Mutating a helical minibinder against a CoA-binding domain-containing protein

The target, a CoA-binding domain-containing protein: MPAIKEAAEAFLSHKRIAVTGVSRTPGSHGSNAVYQRLRERGYEAIAINPNAETVEGDPCYPSLGAVPGGVEAVVIGTRPDRALETVKEASSLGIGEVWMHRGPGGGSVDDAAAAWGREHGMTVIDGGCPLMFGPTADGGHKFMCALFKLSGNVPRSV

The starting binder, 94 residues long: NLGPTPANLRRIGRIILRFLRAVAANLDDEEGLRAAKREFLRDVRRDDISSRAARAASYELARENPGDPTLQFRLRDFRIFVFLLQQRGEIPAN

Backbone model:
């Protein structure tokens, strides 16, 4: 099983990344921070929210299937009970890499969804945050990563 | 049990700062991180520090240090971490 760092680097090697659960209320959610940082670091980040037409000043799409030109990987930032639905949609669209976000106040990890994705040949990162790793990281998120490994909110391997 | 007096909050604040510095010094050292947590929990037990008291002291530290954004973010992270420890039963709520 690869270390979380290796899995994260592979995930973040893609350019077109969807982020689900981006709130229409600016800056109100961990997914909003992930979305904005991906944009700032040169990724083609695409926001998914079935209840909004725009988020963070950008176009937003209701589903992965609605994204013009598709995406290569998905950050799941919705409630855990929505994760399996998204993993299944990603699978049907040939998207093989999924990151279920888990921030300090809660997250998007559903163990059954992670298991389903892995059983169907997908790479699933079930916890942590993209902002803790690679080109999207900063010193503050590295500190958060270390601290939340002590509370069990960041996995050590995937 | 350390109450909300300014002296008690300053004492708890020093425990918090030592812990945060130990975490920052051990970002890639799993054993060092676990040692930092053990020392923090030892201090918590010794002084009968509750989650509520630790969070109150962290707010006082934040208020005393408005020009230190790094500390502001770390204290926010600390408050969430303490709440997570409380949920796991590792520190009492009150």
């Amino acid at each position: 099983m690869p270390a979380i760092k290796e899995a994260a680097e592979a995930f973040l090697s893609h350019k077109r990344i969807a982020v689900t659960g981006v709130s229409r209320t600016p800056g109100s959610h961990g997914s909003n921070a992930v979305y904005q940082r991906l944009r700032e670091r040169g990724y083609e980040a695409i926001a998914i929210n079935p209840n909004a037409e725009t988020v963070e000043g950008d176009p937003c799409y209701p589903s992965l299937g609605a994204v013009p030109g598709g995406v290569e990987a998905v950050v799941i930032g919705t409630r855990p009970d929505r994760a399996l639905e998204t993993v299944k949609e990603a699978s049907s669209l040939g998207i093989g890499e999924v990151w279920m976000h888990r921030g300090p106040g809660g997250g998007s990890v559903d163990d059954a969804a992670a298991a389903w994705g892995r059983e169907h040949g997908m790479t699933v990162i079930d916890g942590g945050c993209p902002l803790m790793f690679g080109p999207t990281a900063d010193g503050g998120h590295k500190f958060m990563c270390a601290l939340f490994k002590l509370s069990g909110n960041v996995p050590r391997s995937v | 049990n350390l109450g909300p007096t300014p002296a008690n909050l300053r004492r708890i604040g020093r425990i918090i700062l030592r812990f945060l510095r130990a975490v920052a010094a051990n970002l890639d050292d799993e054993e060092g991180l676990r040692a930092a947590k053990r020392e923090f929990l030892r201090d918590v037990r010794r002084d009968d520090i509750s989650s509520r008291a630790a969070r109150a002291a962290s707010y006082e530290l934040a208020r005393e240090n408005p020009g230190d954004p790094t500390l502001q973010f770390r204290l926010r992270d600390f408050r969430i971490f303490v709440f997570l420890l409380q949920q796991r039963g590792e520190i009492p709520a009150n």

The site was a largely hydrophobic helical stretch of the target, presenting Phe143, Met144, Ala146, Leu147, Phe148, Leu150 and Ser151, bordered by the loop residues Pro104, Asn153 and Arg156. The binder met it with helices 1, 2 and 4 and the loop after helix 1. Throughout, residues numbered above 100 are the target's and the rest are the binder's. Every structure and binding outcome here was computed, and nothing was measured.

1. The first design combined Leu27Lys and Phe78Asp. Leu27, in the loop, had rested against the target's Phe143, while Phe78 in helix 4 only grazed Leu147. The predicted outcome was a large loss of binding, with no reliable placement of the binder. Charges in place of hydrophobic side chains could have spoiled the cover over Phe143, the binder's own core, or both.

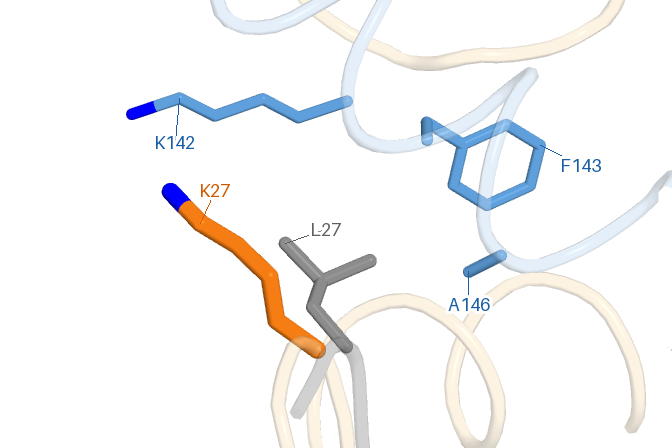
Leu27Lys overlaid on the earlier design's pose near Lys142, Phe143 and Ala146, with the old side chain gray, the new one orange and target residues blue. The close-ups each come from a single predicted structure, whose polar contacts are dashed; the text follows the consensus of the predictions, so the two can differ.

2. Next came Glu39Arg with Arg74Glu. Glu39 in helix 2 had no persistent contact with the target, and Arg74 in helix 4 lay against Phe143. Under these two charge reversals, predicted affinity held about steady, and the starting design remained the running best. Arg39 stayed clear, Glu74 still touched Phe143, and the binder's Asp77 now reached that ring too. The contact at 74 apparently did not require arginine.

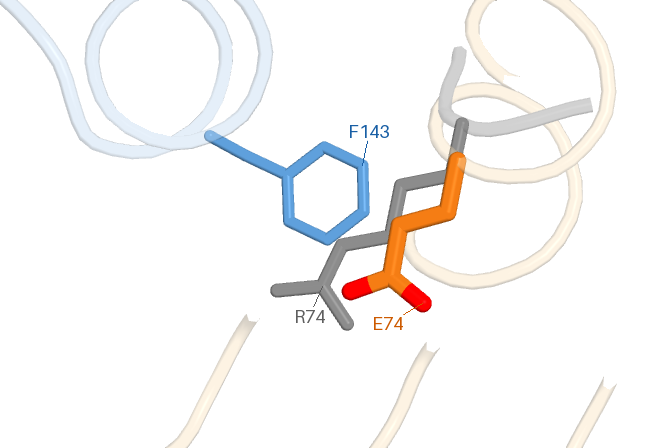
Arg74Glu beside the target's Phe143.

3. Arg74Gln changed that same neighbor of Phe143 on its own. Relative to the running best, it made the modelled interaction stronger, and it was carried forward. Gln74 touched Phe143 just as arginine had, so the contacts did not explain the gain. A neutral side chain may be easier to tuck against a hydrophobic patch than a charged one.

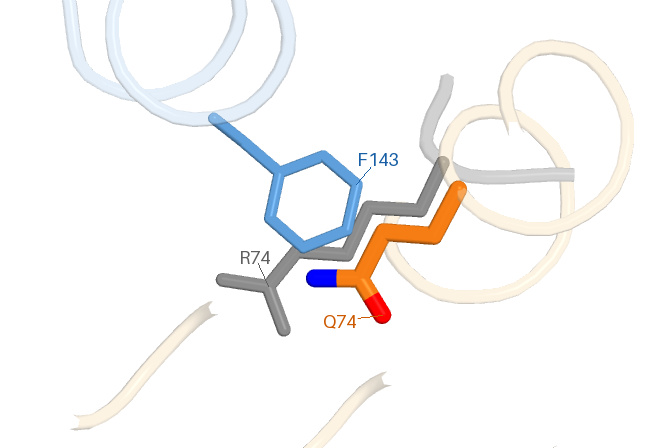
Arg74Gln next to the target's Phe143.

4. Val23Pro was paired with Leu84Arg. Val23 in helix 1 had contacted Phe143 and Leu147, and Leu84 in helix 4 had met Phe148, Ser151 and Asn153. The pair appeared highly unfavorable to predicted binding, and no convincing complex emerged. Proline lacks the backbone NH that a helix needs, and arginine brought a long charged group beside Phe148; either could have been responsible.

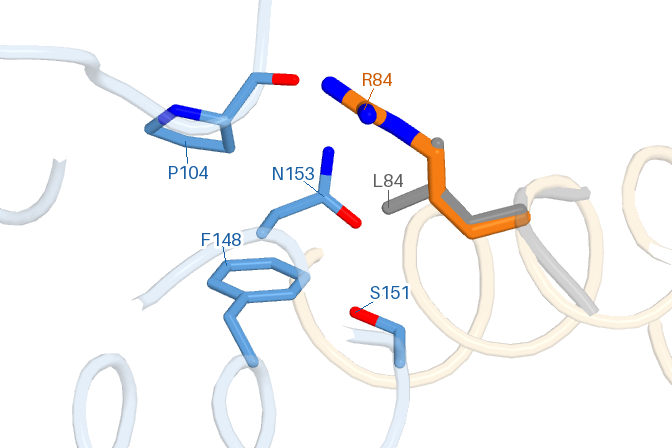
Leu84Arg superimposed on the earlier design's pose, with Pro104, Phe148, Ser151 and Asn153.

5. Asp77Val replaced a helix 4 carboxylate that had touched Met144. The outcome was a predicted loss of binding. Yet Val77 reached Leu147 and Phe148 as well as Met144, and the binder's Phe73 gained Gly140 and Met144, while its Phe19 lost Leu150. The binder may have shifted at the expense of helix 1, though the contacts gave no clear explanation. A broader hydrophobic footprint was not enough.

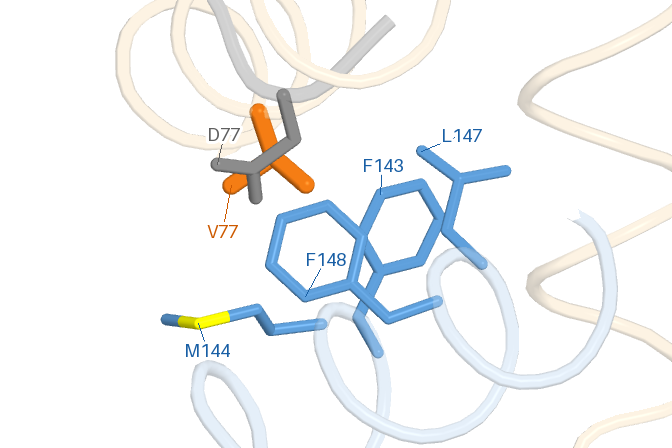
Asp77Val among the target's Phe143, Met144, Leu147 and Phe148.

6. Phe19Lys and Phe81Gln altered two rings, from helices 1 and 4, that had both leaned on Leu147 and Leu150, with Phe81 also touching Ser151. Computed affinity went down sharply, and the binder had no dependable position on the target. The two polar replacements probably left those leucines without a hydrophobic partner, although the cost of each could not be separated.

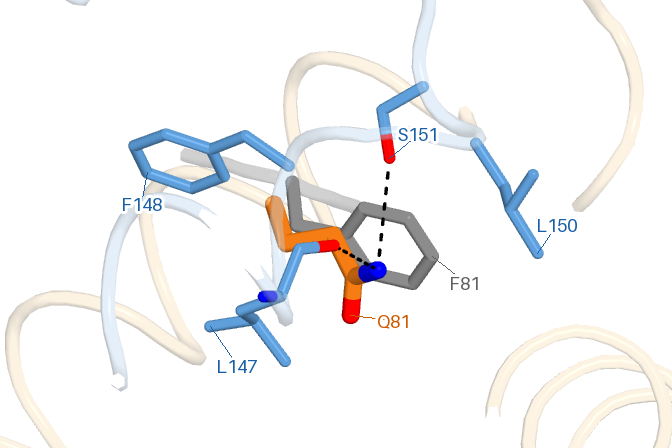
Phe81Gln with the target's Leu147, Phe148, Leu150 and Ser151.

7. Tyr59Arg in helix 3 came with Pro92Arg in the C-terminal loop. Neither original residue had a lasting contact with the target. Together they made the predicted interaction stronger, and both entered the running best. The arginines also stayed off the target, so no direct contact accounted for this. An effect on the binder's own conformation or overall charge was possible, but neither mutation could be credited individually.

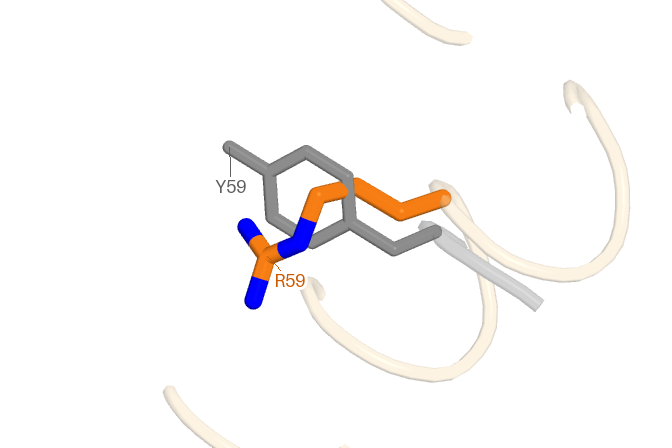
Tyr59Arg, with no target residue close enough to be drawn.

8. Leu84Gln changed the leucine lying against Phe148, Ser151 and Asn153. Placed in the running best, it seemed favorable to modelled binding and was kept. Gln84 hydrogen-bonded to Ser151 and stayed against Asn153, giving up Phe148 in this model, while the binder's Asp77 showed its Met144 contact again. Here the hydrophobic face gives way to polar residues, and an amide probably suited that boundary better than leucine, which cannot hydrogen-bond through its side chain.

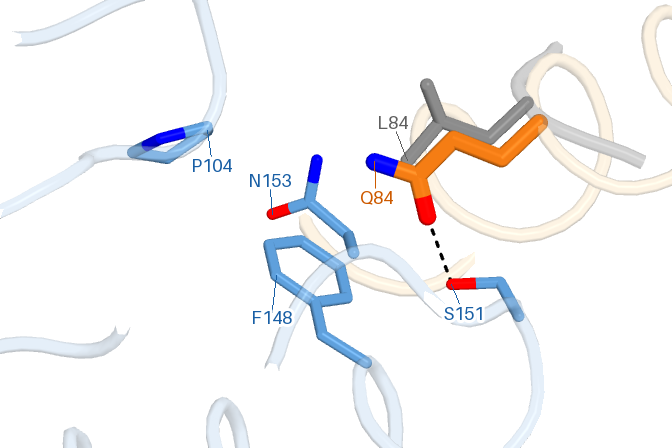
Leu84Gln near the target's Pro104, Phe148, Ser151 and Asn153.

9. Phe81Tyr was tried with Gln84Glu. Phe81 had been touching Leu147, Phe148, Leu150 and Ser151, and Gln84 had its hydrogen bond to Ser151. The computed result was a loss of binding. Tyr81 no longer met Phe148, and the binder's Leu85 lost Ser151, although Glu84 hydrogen-bonded to both Ser151 and Asn153. The added bond may not have repaid the cost of partly burying a hydroxyl or a charge.

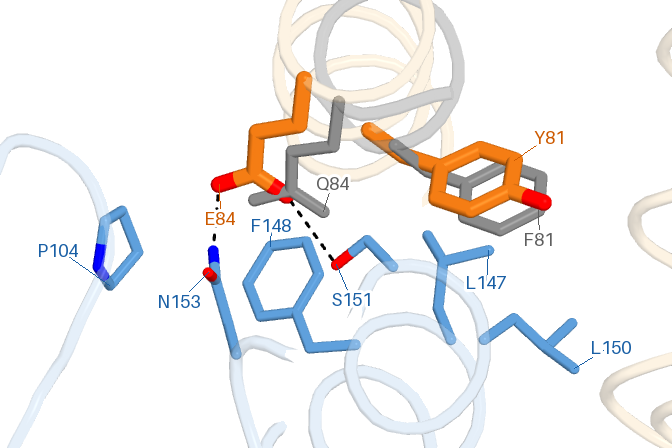
Phe81Tyr and Gln84Glu with Leu147, Phe148, Leu150, Ser151 and Asn153 of the target.

10. Val23Glu was a single mutation of the helix 1 valine resting on Phe143. Under it, predicted affinity fell steeply, and the complex could not be modelled with confidence. A carboxylate would have been poorly solvated in such hydrophobic surroundings. Together with the earlier proline design, this suggested that position 23 needed a nonpolar side chain on an intact helix.

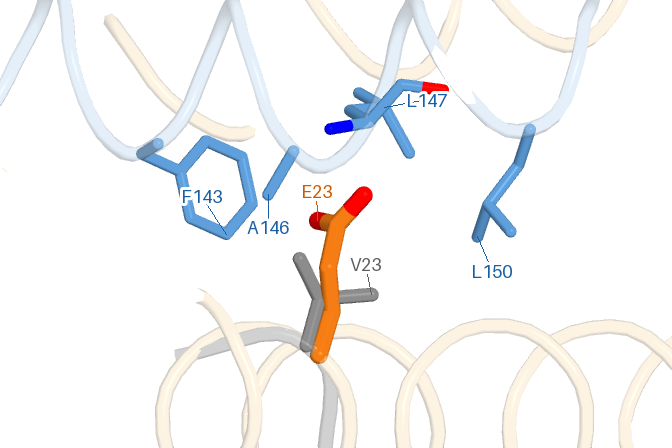
Val23Glu laid over the earlier design's pose, beside Phe143, Ala146, Leu147 and Leu150.

11. Arg34Met was combined with Asp77Thr. Arg34 in helix 2 had sat near the target's Arg156, a like charge, and Asp77 had touched Met144. The predicted interaction became stronger, and both mutations were carried forward. Met34 only brushed Leu150, but the clash of charges was gone. Thr77 met Phe143, Met144, Leu147 and Phe148, and the binder's Phe73 gained Gly140 and Met144. Valine had made similar contacts and fared worse, so the gain could have come from relieving the repulsion, from threonine's particular fit, or from both.

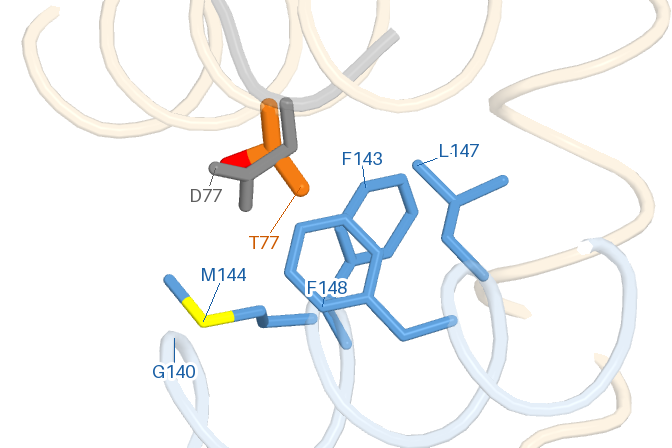
Asp77Thr surrounded by Gly140, Phe143, Met144, Leu147 and Phe148.

12. Thr77Phe enlarged the residue now nestled among Phe143, Met144, Leu147 and Phe148. It proved highly unfavorable to predicted binding. Phe77 kept Met144 and Phe148 and reached Pro104, but lost Phe143 and Leu147. The ring was probably too large for the space threonine occupied and had to point away from the middle of the site.

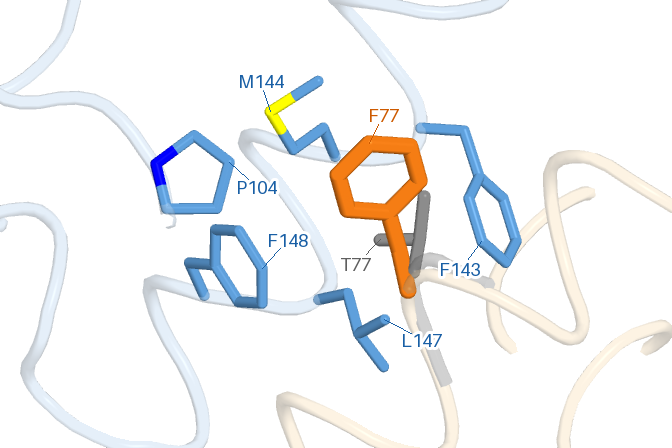
Thr77Phe with the target's Pro104, Phe143, Met144, Leu147 and Phe148.

13. Ile80Ala trimmed the helix 4 side chain that lay against Pro104 and Phe148. The outcome was a loss of modelled binding. Ala80 still touched both residues, but a lone methyl group presumably buried less of their surface than isoleucine had.

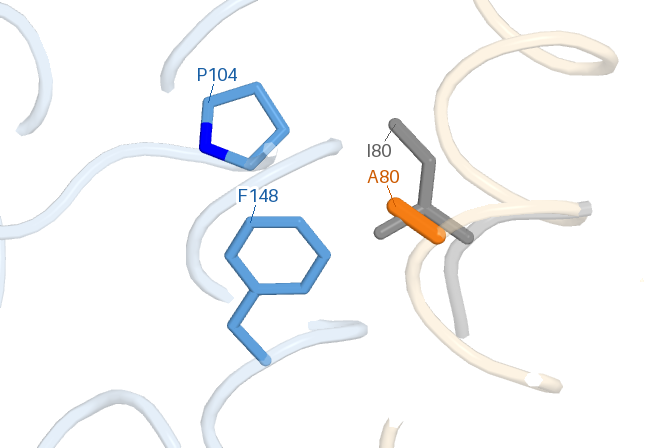
Ile80Ala facing the target's Pro104 and Phe148.

14. Phe81His changed the ring in contact with Leu147, Leu150 and Ser151. Predicted affinity went down. His81 kept those neighbors and added a hydrogen bond to the backbone of Leu147, but a smaller, more polar ring was likely a poorer match for the leucines. That agreed with the designs carrying glutamine or tyrosine here, although each of those had a second mutation.

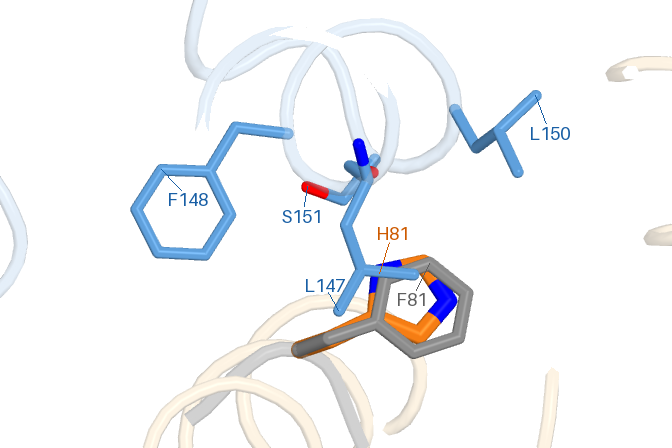
Phe81His against Leu147, Phe148, Leu150 and Ser151.

15. Gln84Trp and Arg88His altered successive turns of helix 4. Gln84 had touched Phe148 and Asn153 and hydrogen-bonded to Ser151, while Arg88 had lain along Ser151 and bonded to its backbone. The pair made the computed interaction weaker. Trp84 touched only Asn153, His88 retained just the backbone bond, and the binder's Leu85 lost Ser151. One or both rings probably fitted less closely around the serine than the flexible side chains had.

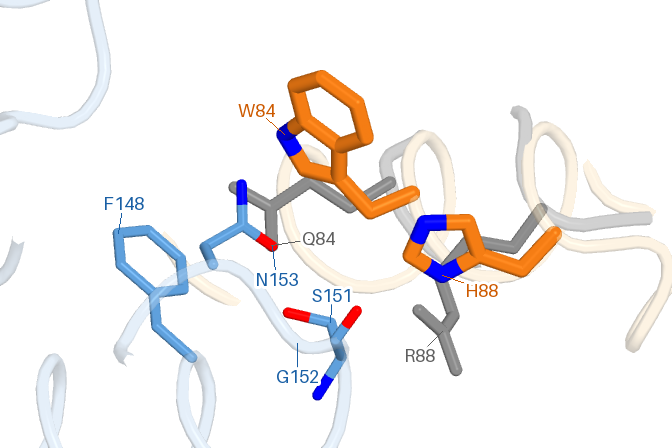
Gln84Trp and Arg88His near Phe148, Ser151, Gly152 and Asn153.

16. Leu33Met changed a helix 2 residue that sat against Ala146 and Leu150. It seemed inconsequential for predicted binding, and the running best kept its leucine. Met33 made the same contacts, which suggested that either hydrophobic side chain of this size would serve.

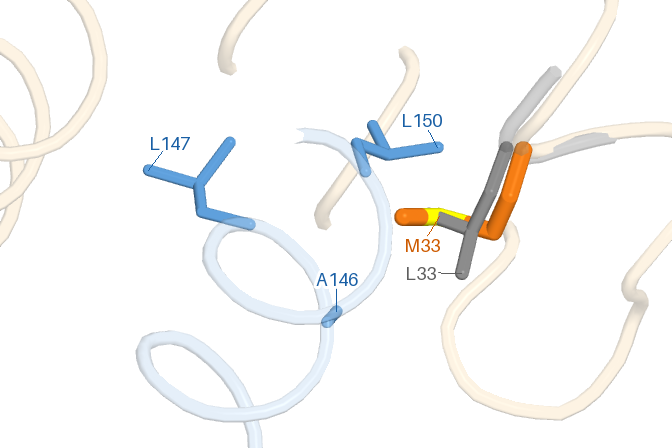
Leu33Met beside the target's Ala146, Leu147 and Leu150.

17. Thr77Phe was paired with Arg88Gln. Thr77 had touched Phe143, Met144, Leu147 and Phe148, and Arg88 had held Ser151 through side-chain contact and a backbone hydrogen bond. The outcome was a large predicted loss of binding. Phe77 again traded Phe143 and Leu147 for Pro104, Gln88 kept only the hydrogen bond, and the binder's Phe73 lost Met144. Since Thr77Phe alone had been very costly, this said little about glutamine at 88.

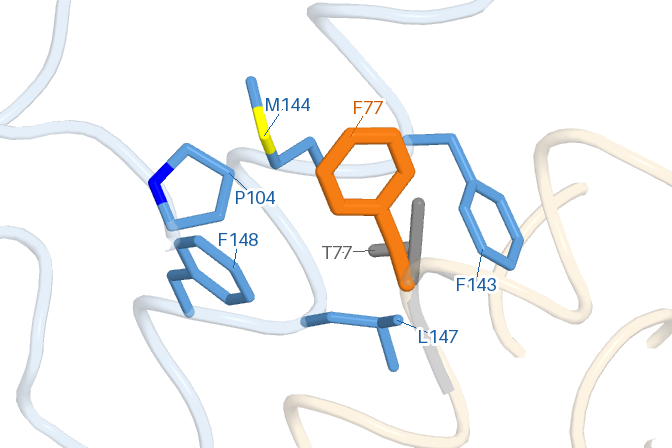
Thr77Phe amid Pro104, Phe143, Met144, Leu147 and Phe148.

18. Ile80Met replaced the branched side chain against Pro104 and Phe148 with a longer, unbranched one. Under it, modelled affinity went down. Met80 touched the same residues, so the contacts alone did not explain the loss. With alanine also worse, isoleucine's compact bulk seemed the best fit of the three.

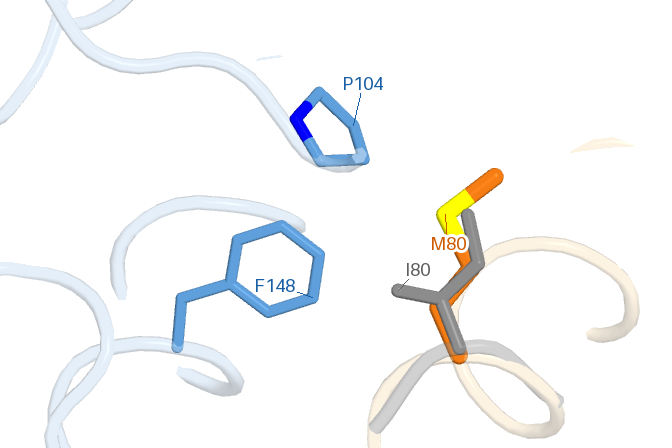
Ile80Met next to the target's Pro104 and Phe148.

The best design overall was design 11, carrying Arg34Met, Tyr59Arg, Arg74Gln, Asp77Thr, Leu84Gln and Pro92Arg. It was predicted to bind far better than the starting design, with a confidently modelled interface.

Its sequence: NLGPTPANLRRIGRIILRFLRAVAANLDDEEGLMAAKREFLRDVRRDDISSRAARAASRELARENPGDPTLQFQLRTFRIFVFQLQQRGEIRAN

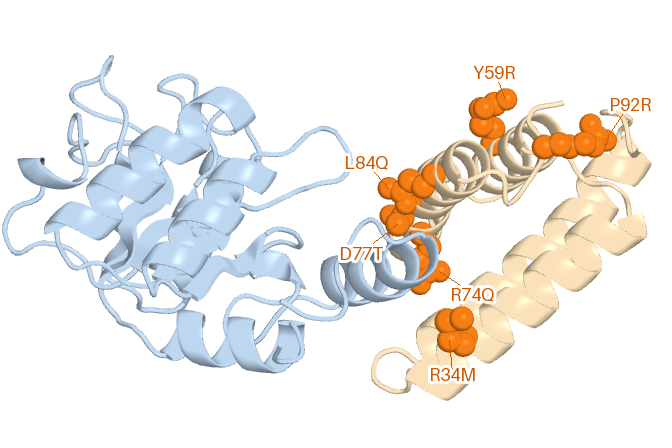
The whole final complex, with the target pale blue, the binder pale orange and the side chains that differ from the start as orange spheres.

For this target, the predictions favored hydrophobic cover over Phe143, Leu147 and Leu150, supplied by the binder's Phe19, Leu20, Val23, Ala24, Leu27 and Phe81, with leucine or methionine at 33. Along helix 4, they favored Ile80 against Pro104 and Phe148, neutral Gln74 beside Phe143, and Phe73 over Gly140 and Met144. Position 77 did best with a small threonine, though only tested alongside Met34, which removed a positive charge near Arg156. At the polar end, the preferred arrangement had Gln84 hydrogen-bonding to Ser151, with Lys37 and Arg88 bonding to the backbones of Leu150 and Ser151. The predictions argued against charge at 23, a more polar residue at 81, valine or a bulky ring at 77, and alanine or methionine at 80. Paired mutations also cast doubt on charges at 19, 27 and 78, proline in helix 1, and charged or bulky residues at 84. Extra contacts or hydrogen bonds did not by themselves improve predicted binding; each side chain seemed to need the size and polarity of the surface it faced.